The surface this binder covers is a greasy one: a run of helices exposing leucines, isoleucines, valines, cysteines and phenylalanines, edged by acidic residues and finished by the loop at the chain's end. It belongs to an SKP1-like protein from Amygdaloideae, the plant group that includes plums and apples. SKP1 proteins are best known for linking F-box proteins to the rest of a ubiquitin ligase.

The binder is a 79-residue bundle of helices, and its first two helices do the touching. Everything here, from the structures to the shifts in binding, was computed, not measured, so whether any of these designs really binds is unknown.

Target sequence: MSSSASKSRVVRLRSANNEIFEVEEAIVALSEPIKNLIDVIGVNHVIPMPDVRSKTLAMVIEWCKYHAASDQGPRNTKELIKEWEEELDQADLVIDLLCTASFLCIKDLQDQMFQRVADLIKVKTLEEICELFHVKNDFSS

Starting binder sequence: PKEFEEIAEVFSKLILRMVAKALERSNGKYSEERKERIIDNAEAIYFALMKIFFGGISDEEVEKAWEKLEKRIEKKLKR

Predicted structure:
Amino acid sequence: MSSSASKSRVVRLRSANNEIFEVEEAIVALSEPIKNLIDVIGVNHVIPMPDVRSKTLAMVIEWCKYHAASDQGPRNTKELIKEWEEELDQADLVIDLLCTASFLCIKDLQDQMFQRVADLIKVKTLEEICELFHVKNDFSS
Amino acid sequence: PKEFEEIAEVFSKLILRMVAKALERSNGKYSEERKERIIDNAEAIYFALMKIFFGGISDEEVEKAWEKLEKRIEKKLKR
Repeated sequence: MSSSASKSRVVRLRSANNEIFEVEEAIVALSEPIKNLIDVIGVNHVIPMPDVRSKTLAMVIEWCKYHAASDQGPRNTKELIKEWEEELDQADLVIDLLCTASFLCIKDLQDQMFQRVADLIKVKTLEEICELFHVKNDFSS
Repeated sequence: PKEFEEIAEVFSKLILRMVAKALERSNGKYSEERKERIIDNAEAIYFALMKIFFGGISDEEVEKAWEKLEKRIEKKLKR
């Protein structure tokens, strides 16, 4: 066993795609359920995320990194957040992030994704909204 | 009026699809605790979509619409 007993422990999360993400405890502590689980079982167990695909989990972790460093953020944290947000024109990804934020109780991410959904649909017709979310439009028939 | 009902039904179908996908991942075996979490997530998402899209809609109106959707979710969950 290594000398890994430092003040910042590493948490291991397994995606639905069986990919392991190693994240500092302080970053995932934004999620109260994960924080509570770590407090009970420690960090030596992989935490499975069977409903969260690798892409979604990676984006959640990035979001948490940018928001957990409240007073130590890099000089371009605002630019990194903008780059992160540029992928949010994919409705399926936004919905996945919304569901994941809800499950992980990360309220600020949840609120951001709700607003993004509203922005995506605000200028669209019913038919376009159905296409965006891959929902059958049976009101016209 | 007509547009409200149509868009509310699109949101209902989206929620039903999300719930179905979450349950499919359980391979038909899930705890009551997981079932409750899935339903709680669905409710939170539905409320947010309705409140954001239909600005000014009352909590009571959304709750009424949710109760109808919840019955449809329970029917899909049958066991």

In the starting model, binder helix 1 laid L14 and M18 against the target's I95, with F11 on I121, while K13 paired with the acidic D138. Helix 2 set I45 against L98, C99 and F114, with A48, L49, I52 and F53 continuing along the same greasy strip. Each step below altered one or two binder residues and was judged against the running best.

## Step 1: A48→G

The first replacement was A48→G, in the middle of binder helix 2. In terms of binding the target, it presumably made the binder far superior to the starting design, so G48 was carried forward.

A48 had rested against the target's F114, and G48 only grazed it. Elsewhere, the binder's N41 picked up a hydrogen bond to the backbone of F103. Perhaps the smaller residue eased a tight spot near the bulky F114, though the contacts alone do not account for so large a gain.

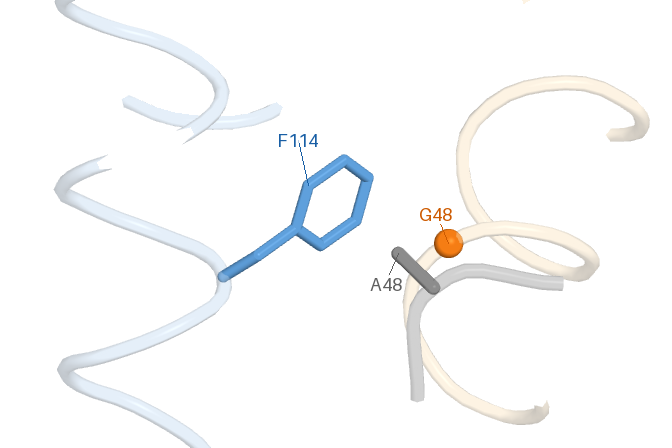
Close-up of A48→G beside the target's F114, with the old side chain in gray, the new one in orange and the target's residue in blue. Dashes in these pictures mark polar contacts in a single prediction; a bond that most other predictions lack is treated as absent in the text.

## Step 2: I45→M

Next came I45→M, one helical turn before G48. For this variant the predicted change in affinity was a loss, and I45 stayed.

I45 had nestled among the target's L98, C99 and S102. M45 kept L98 and C99 but let go of S102. The binder's R34 also lost its salt bridge with D51, and N41 lost its hydrogen bonds to the backbones of C99 and F103. A likely reason is that methionine's long, flexible side chain fills this spot less neatly than compact isoleucine.

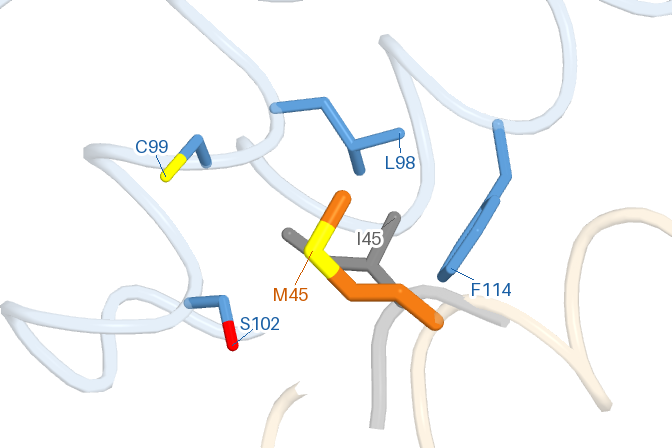
Close-up of I45→M with the target's L98, C99, S102 and F114.

## Step 3: F53→Q

F53→Q swapped an aromatic ring for a polar side chain near the end of binder helix 2. What it produced, where the target is concerned, was tighter predicted binding, and Q53 joined the running best.

F53 had leaned on the target's I121, whereas Q53 made only glancing contact with A118 and I121. Meanwhile the binder's V10 settled against I129. The position may be exposed enough to water that a polar residue is more at home there than a large greasy one.

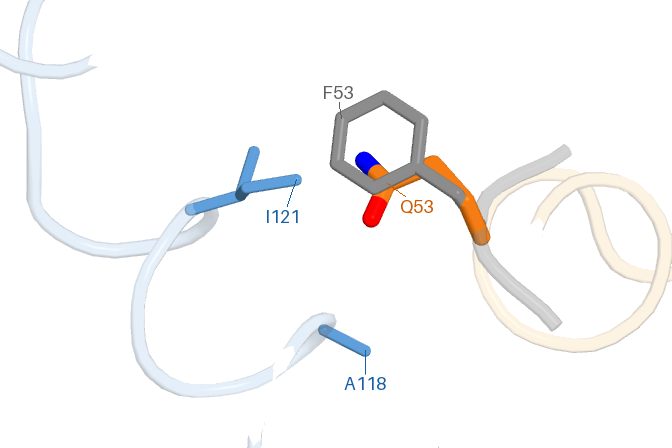
Close-up of F53→Q with the target's A118 and I121.

## Step 4: E6→I/N41→S

This step paired E6→I, near the start of helix 1, with N41→S, on helix 2. Due to the two together, the interaction was predicted to be badly undermined, and both were dropped.

E6 had touched the target's L126 and F139, and I6 held on to L126 alone. N41 had hydrogen-bonded to S102 and sat against F103, while the shorter S41 made no lasting contact. The binder's I52 also came away from A118. Serine's shorter reach probably explains the lost contacts at position 41, but the pair cannot show which replacement did the damage.

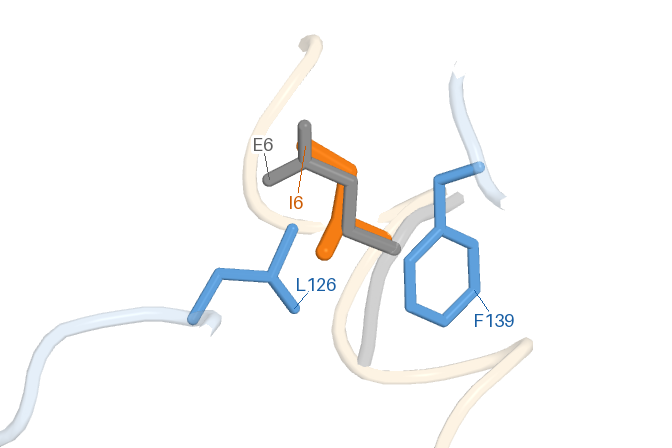
Close-up of E6→I with the target's L126 and F139.

## Step 5: R25→D

R25→D reversed a charge toward the end of binder helix 1. Applied to the running best, it was predicted to be binding-neutral, and R25 was retained.

R25 had lain against the target's D51. D25 made no steady contact, as might be expected when one acid faces another. That the loss cost nothing in the prediction suggests the original contact contributed little.

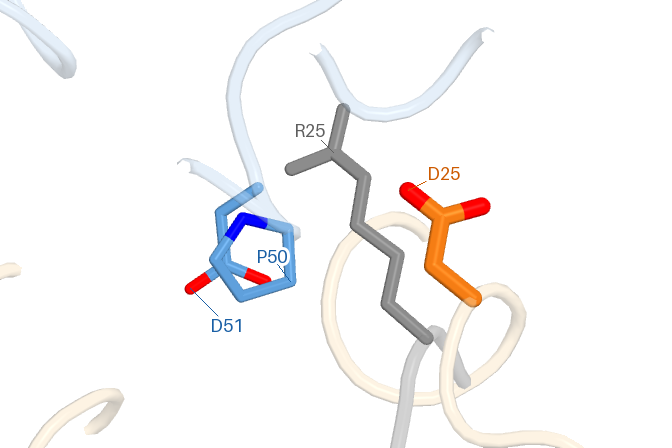
Close-up of R25→D with the target's P50 and D51.

## Step 6: I45→L

Position 45 was altered again, this time by I45→L. The predicted affinity showed a decline from the running best, so isoleucine stayed in place.

L45 kept the target's L98 and S102 and reached F114, but it gave up C99. The binder's I52 lost its contact with A118 as well. Leucine is as greasy as isoleucine and the same size, so the difference probably lies in shape: its branch sits farther out along the side chain.

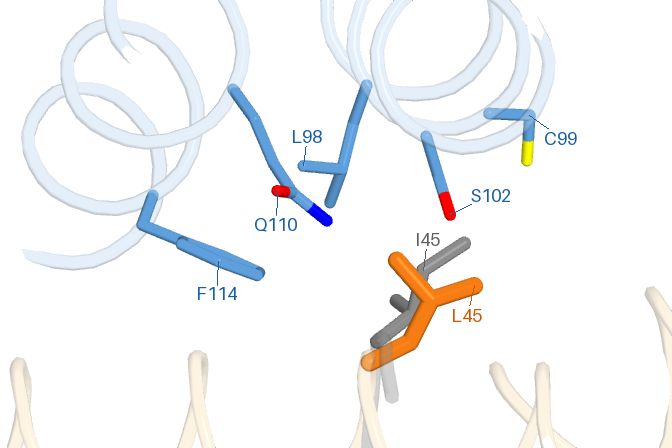
Close-up of I45→L with the target's L98, C99, S102, Q110 and F114.

## Step 7: K21→R

K21→R exchanged one positive side chain for another on binder helix 1. In terms of binding the target, it presumably left the binder on par with the running best, and K21 was kept.

K21 had formed a salt bridge with the target's D96, while R21 just brushed D92. Both residues carry the same charge into the same acidic neighborhood, which may be why the exchange mattered so little.

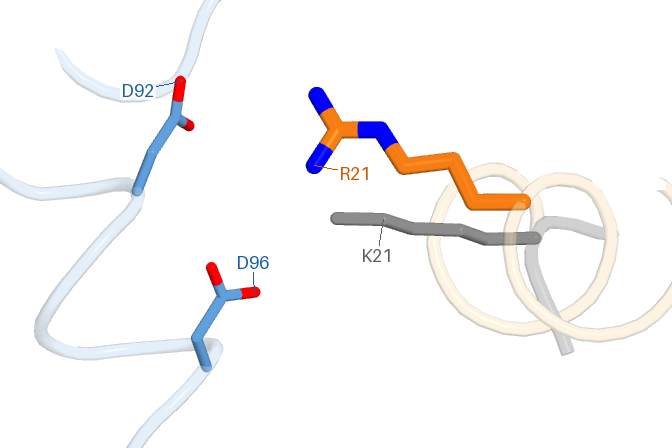
Close-up of K21→R with the target's D92 and D96.

## Step 8: L14→I/I52→V

Two greasy residues were changed together: L14→I on helix 1 and I52→V on helix 2. For the double variant the predicted change in affinity was a gain, and I14 and V52 both entered the running best.

I14 stayed against the target's I95 and F133, just as L14 had. V52 kept F114 and Q115 but no longer met A118, and the binder's V10 gained F139. Both new side chains are still greasy, and the slimmer valine may simply fit better, though nothing here separates its effect from that of I14.

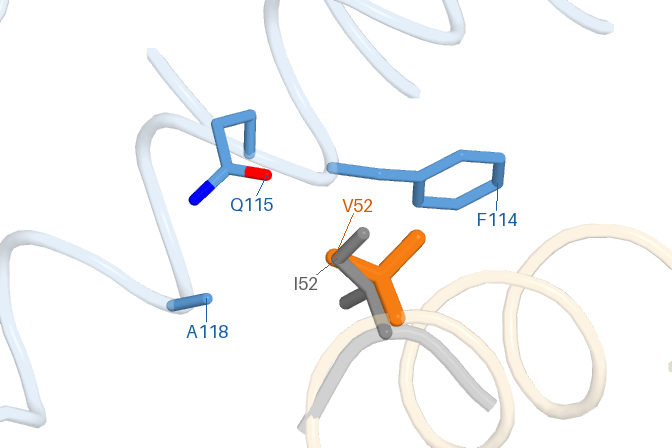
Close-up of I52→V with the target's F114, Q115 and A118.

## Step 9: K21→R

K21→R was then tried on the updated background. What it produced, where the target is concerned, was unaltered predicted binding, so K21 remained.

This time K21 had only skimmed the target's D92 and D96, and R21 formed salt bridges with both. The binder's N41 also gained a hydrogen bond to the backbone of C99. Salt bridges on a watery surface often add little, because the charges must give up water to pair.

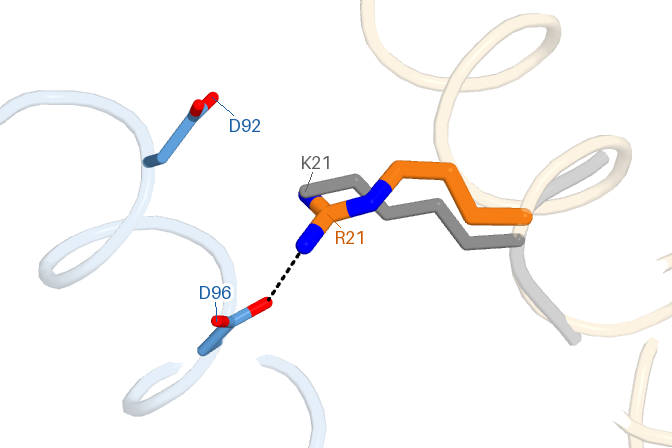
Close-up of K21→R on the updated background, with the target's D92 and D96.

## Step 10: R17→N/Q53→I

Here R17→N on helix 1 was combined with Q53→I on helix 2. Due to the pair, the interaction was predicted to be undermined, and neither was kept.

R17 had bridged to the target's D92 and lain along H134. N17, shorter and uncharged, could only graze H134 and V135. I53 gained firm contact with A118 and I121, but the binder's V10 lost I129. The missing charge pair is a plausible cause, though a greasy residue at 53 could share the blame.

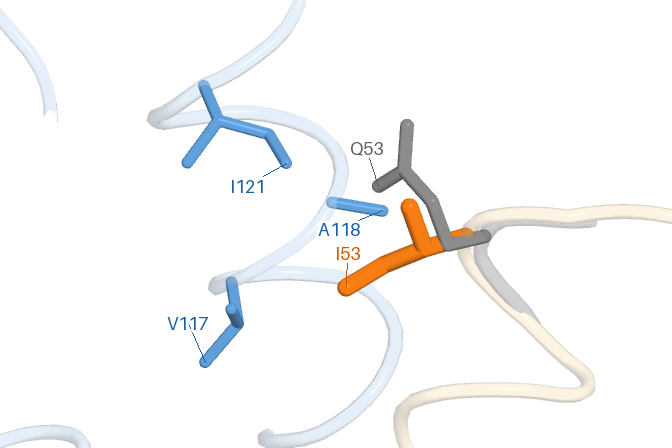
Close-up of Q53→I with the target's V117, A118 and I121.

## Step 11: A44→E

A44→E placed an acid beside I45 on binder helix 2. Applied to the running best, it was predicted to be binding-neutral, and A44 stayed.

A44 had scarcely met the target's S102 and F114. E44 formed a hydrogen bond with Q110, while the binder's N41 lost its own to S102. One polar contact replacing another may explain the even result.

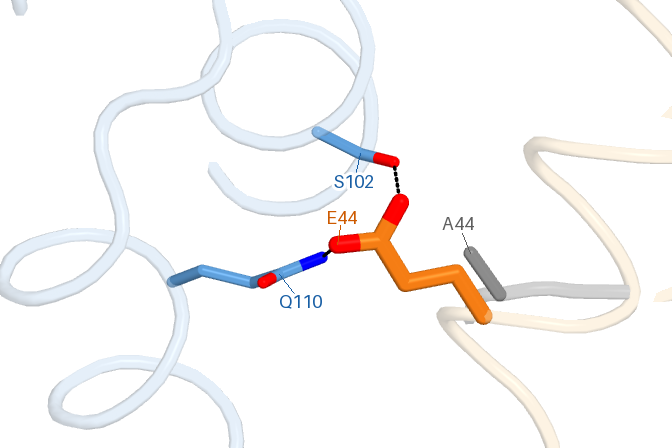
Close-up of A44→E with the target's S102 and Q110.

## Step 12: A20→D/A44→E

The same A44→E returned alongside A20→D on helix 1. The predicted affinity showed no departure from the running best, and neither replacement was adopted.

Position 20 made no steady contact with the target before or after, so a neutral result there is unsurprising. E44 again bonded with Q110 and N41 again lost S102. The binder's R34 also lost its salt bridge with D51, at no visible cost.

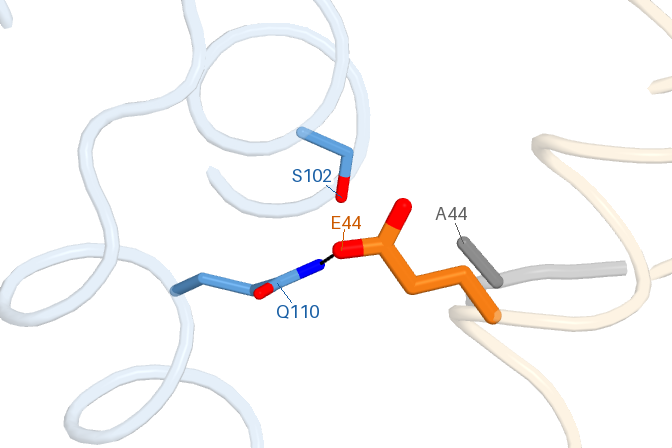
Close-up of A44→E, from the pair with A20→D, with the target's S102 and Q110.

## Step 13: R25→W

R25→W put a large aromatic ring where the arginine had been. In terms of binding the target, it presumably made a binder on par with the running best, and R25 was kept.

R25 had touched the target's D51 but sat near the target's R53, a like charge. W25 moved onto the target's A16 and R53, and the binder's N41 gained a hydrogen bond to the backbone of C99. With acid and tryptophan both tolerated in the predictions, this edge seems to demand little.

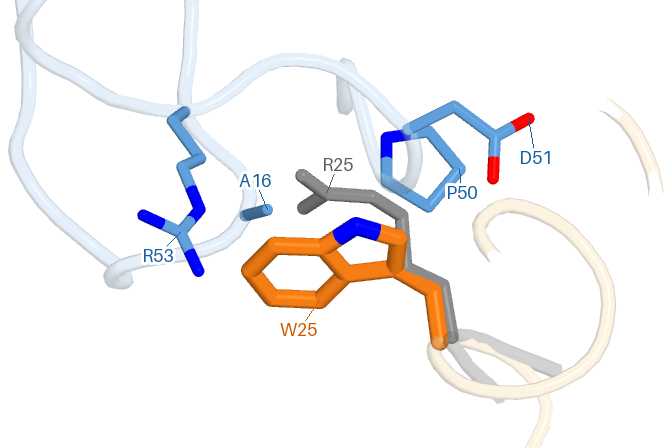
Close-up of R25→W with the target's A16, P50, D51 and R53.

## Step 14: I7→E

I7→E introduced a negative charge near the start of binder helix 1. For this variant the predicted change in affinity was a loss, and I7 was retained.

I7 had made only light contact with the target's I121 and I129, and E7 made none that lasted. New contacts from K13 to F139 and from N41 to the backbone of C99 did not make up for it. A charge probably sits poorly beside two isoleucines.

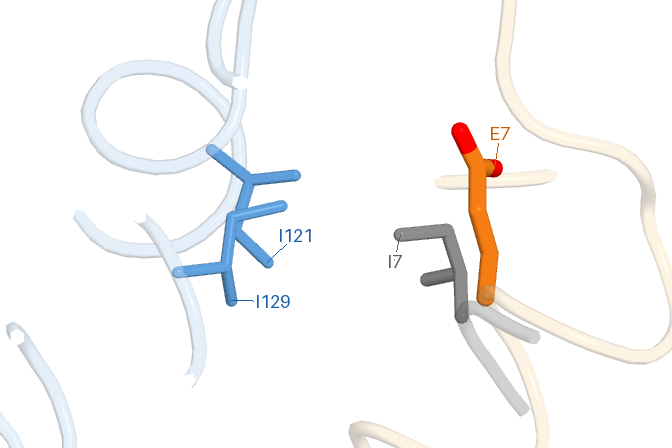
Close-up of I7→E with the target's I121 and I129.

## Step 15: E9→K/F11→V

This step joined E9→K and F11→V, both on helix 1. What they produced, where the target is concerned, was much weaker predicted binding, and both were set aside.

K9 stayed on the target's F139 and added a salt bridge with D138. V11 merely grazed I121, which F11 had covered, and the binder's V10 lost I129. R17 and R25 gained hydrogen bonds to the backbones of F133 and D51. Shrinking the aromatic ring is the likelier culprit, but the two changes were never separated.

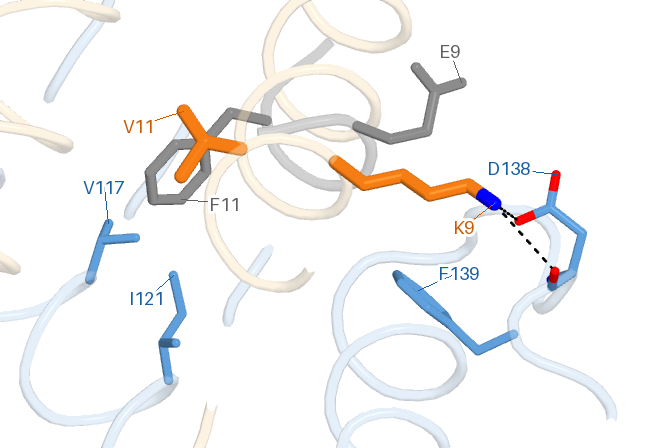
Close-up of E9→K/F11→V with the target's V117, I121, D138 and F139.

## Step 16: I45→M

I45→M was tested once more, now on the later background. Due to this replacement, the interaction was predicted to be severely undermined, a larger drop than in step 2, and I45 stayed.

M45 kept the target's L98 and reached F114, but lost C99 and S102. R25's new hydrogen bond to the backbone of D51 did not compensate. Once more, the longer, more flexible side chain seems a poor match for this pocket.

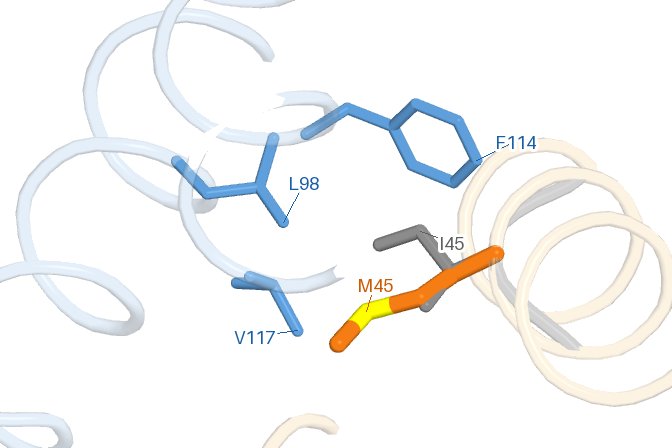
Close-up of I45→M, the old binder laid onto the new pose, with the target's L98, F114 and V117.

## The design that came out ahead

The overall best was the design reached at step 8, carrying A48→G, F53→Q, L14→I and I52→V. It was predicted to bind far better than the start, with a confidently modelled interface.

Final binder sequence: PKEFEEIAEVFSKIILRMVAKALERSNGKYSEERKERIIDNAEAIYFGLMKVQFGGISDEEVEKAWEKLEKRIEKKLKR

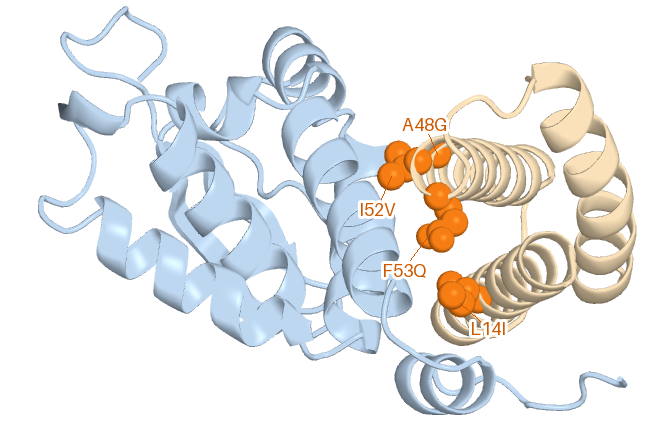
The whole final complex, with the target in pale blue, the binder in pale orange and the side chains that differ from the start as orange spheres.

## What this target wants from a binder

The predictions favor a compact, greasy core. Position 45 gives the clearest lesson: isoleucine against L98, C99 and S102 was predicted to beat both methionine and leucine, so shape appears to matter as well as greasiness. Isoleucine at 14, facing I95 and F133, and valine at 52, facing F114 and Q115, were favored as a pair. Position 7 is best kept greasy, since glutamate there was predicted to weaken binding.

Bigger is not always better. Glycine at 48, beside F114, and glutamine at 53, near A118 and I121, were each favored over the larger residue they replaced. At position 11, an aromatic ring over I121 looks worth keeping, though its loss was tested only together with a change at 9.

Around the rim, positive side chains suit the acidic D92 and D138, as R17 and K13 show in the final model. The case for R17 is tentative, because it was replaced only alongside Q53. E6 and N41 also deserve caution, as changing both at once was predicted to be very costly.

Positions 21, 25 and 44 tolerated every replacement tried, at least in the predictions, which makes them reasonable places to adjust other properties. The main things to avoid are a charge facing the isoleucines, a reshaped side chain at 45, and the assumption that each added contact or salt bridge will improve the predicted binding.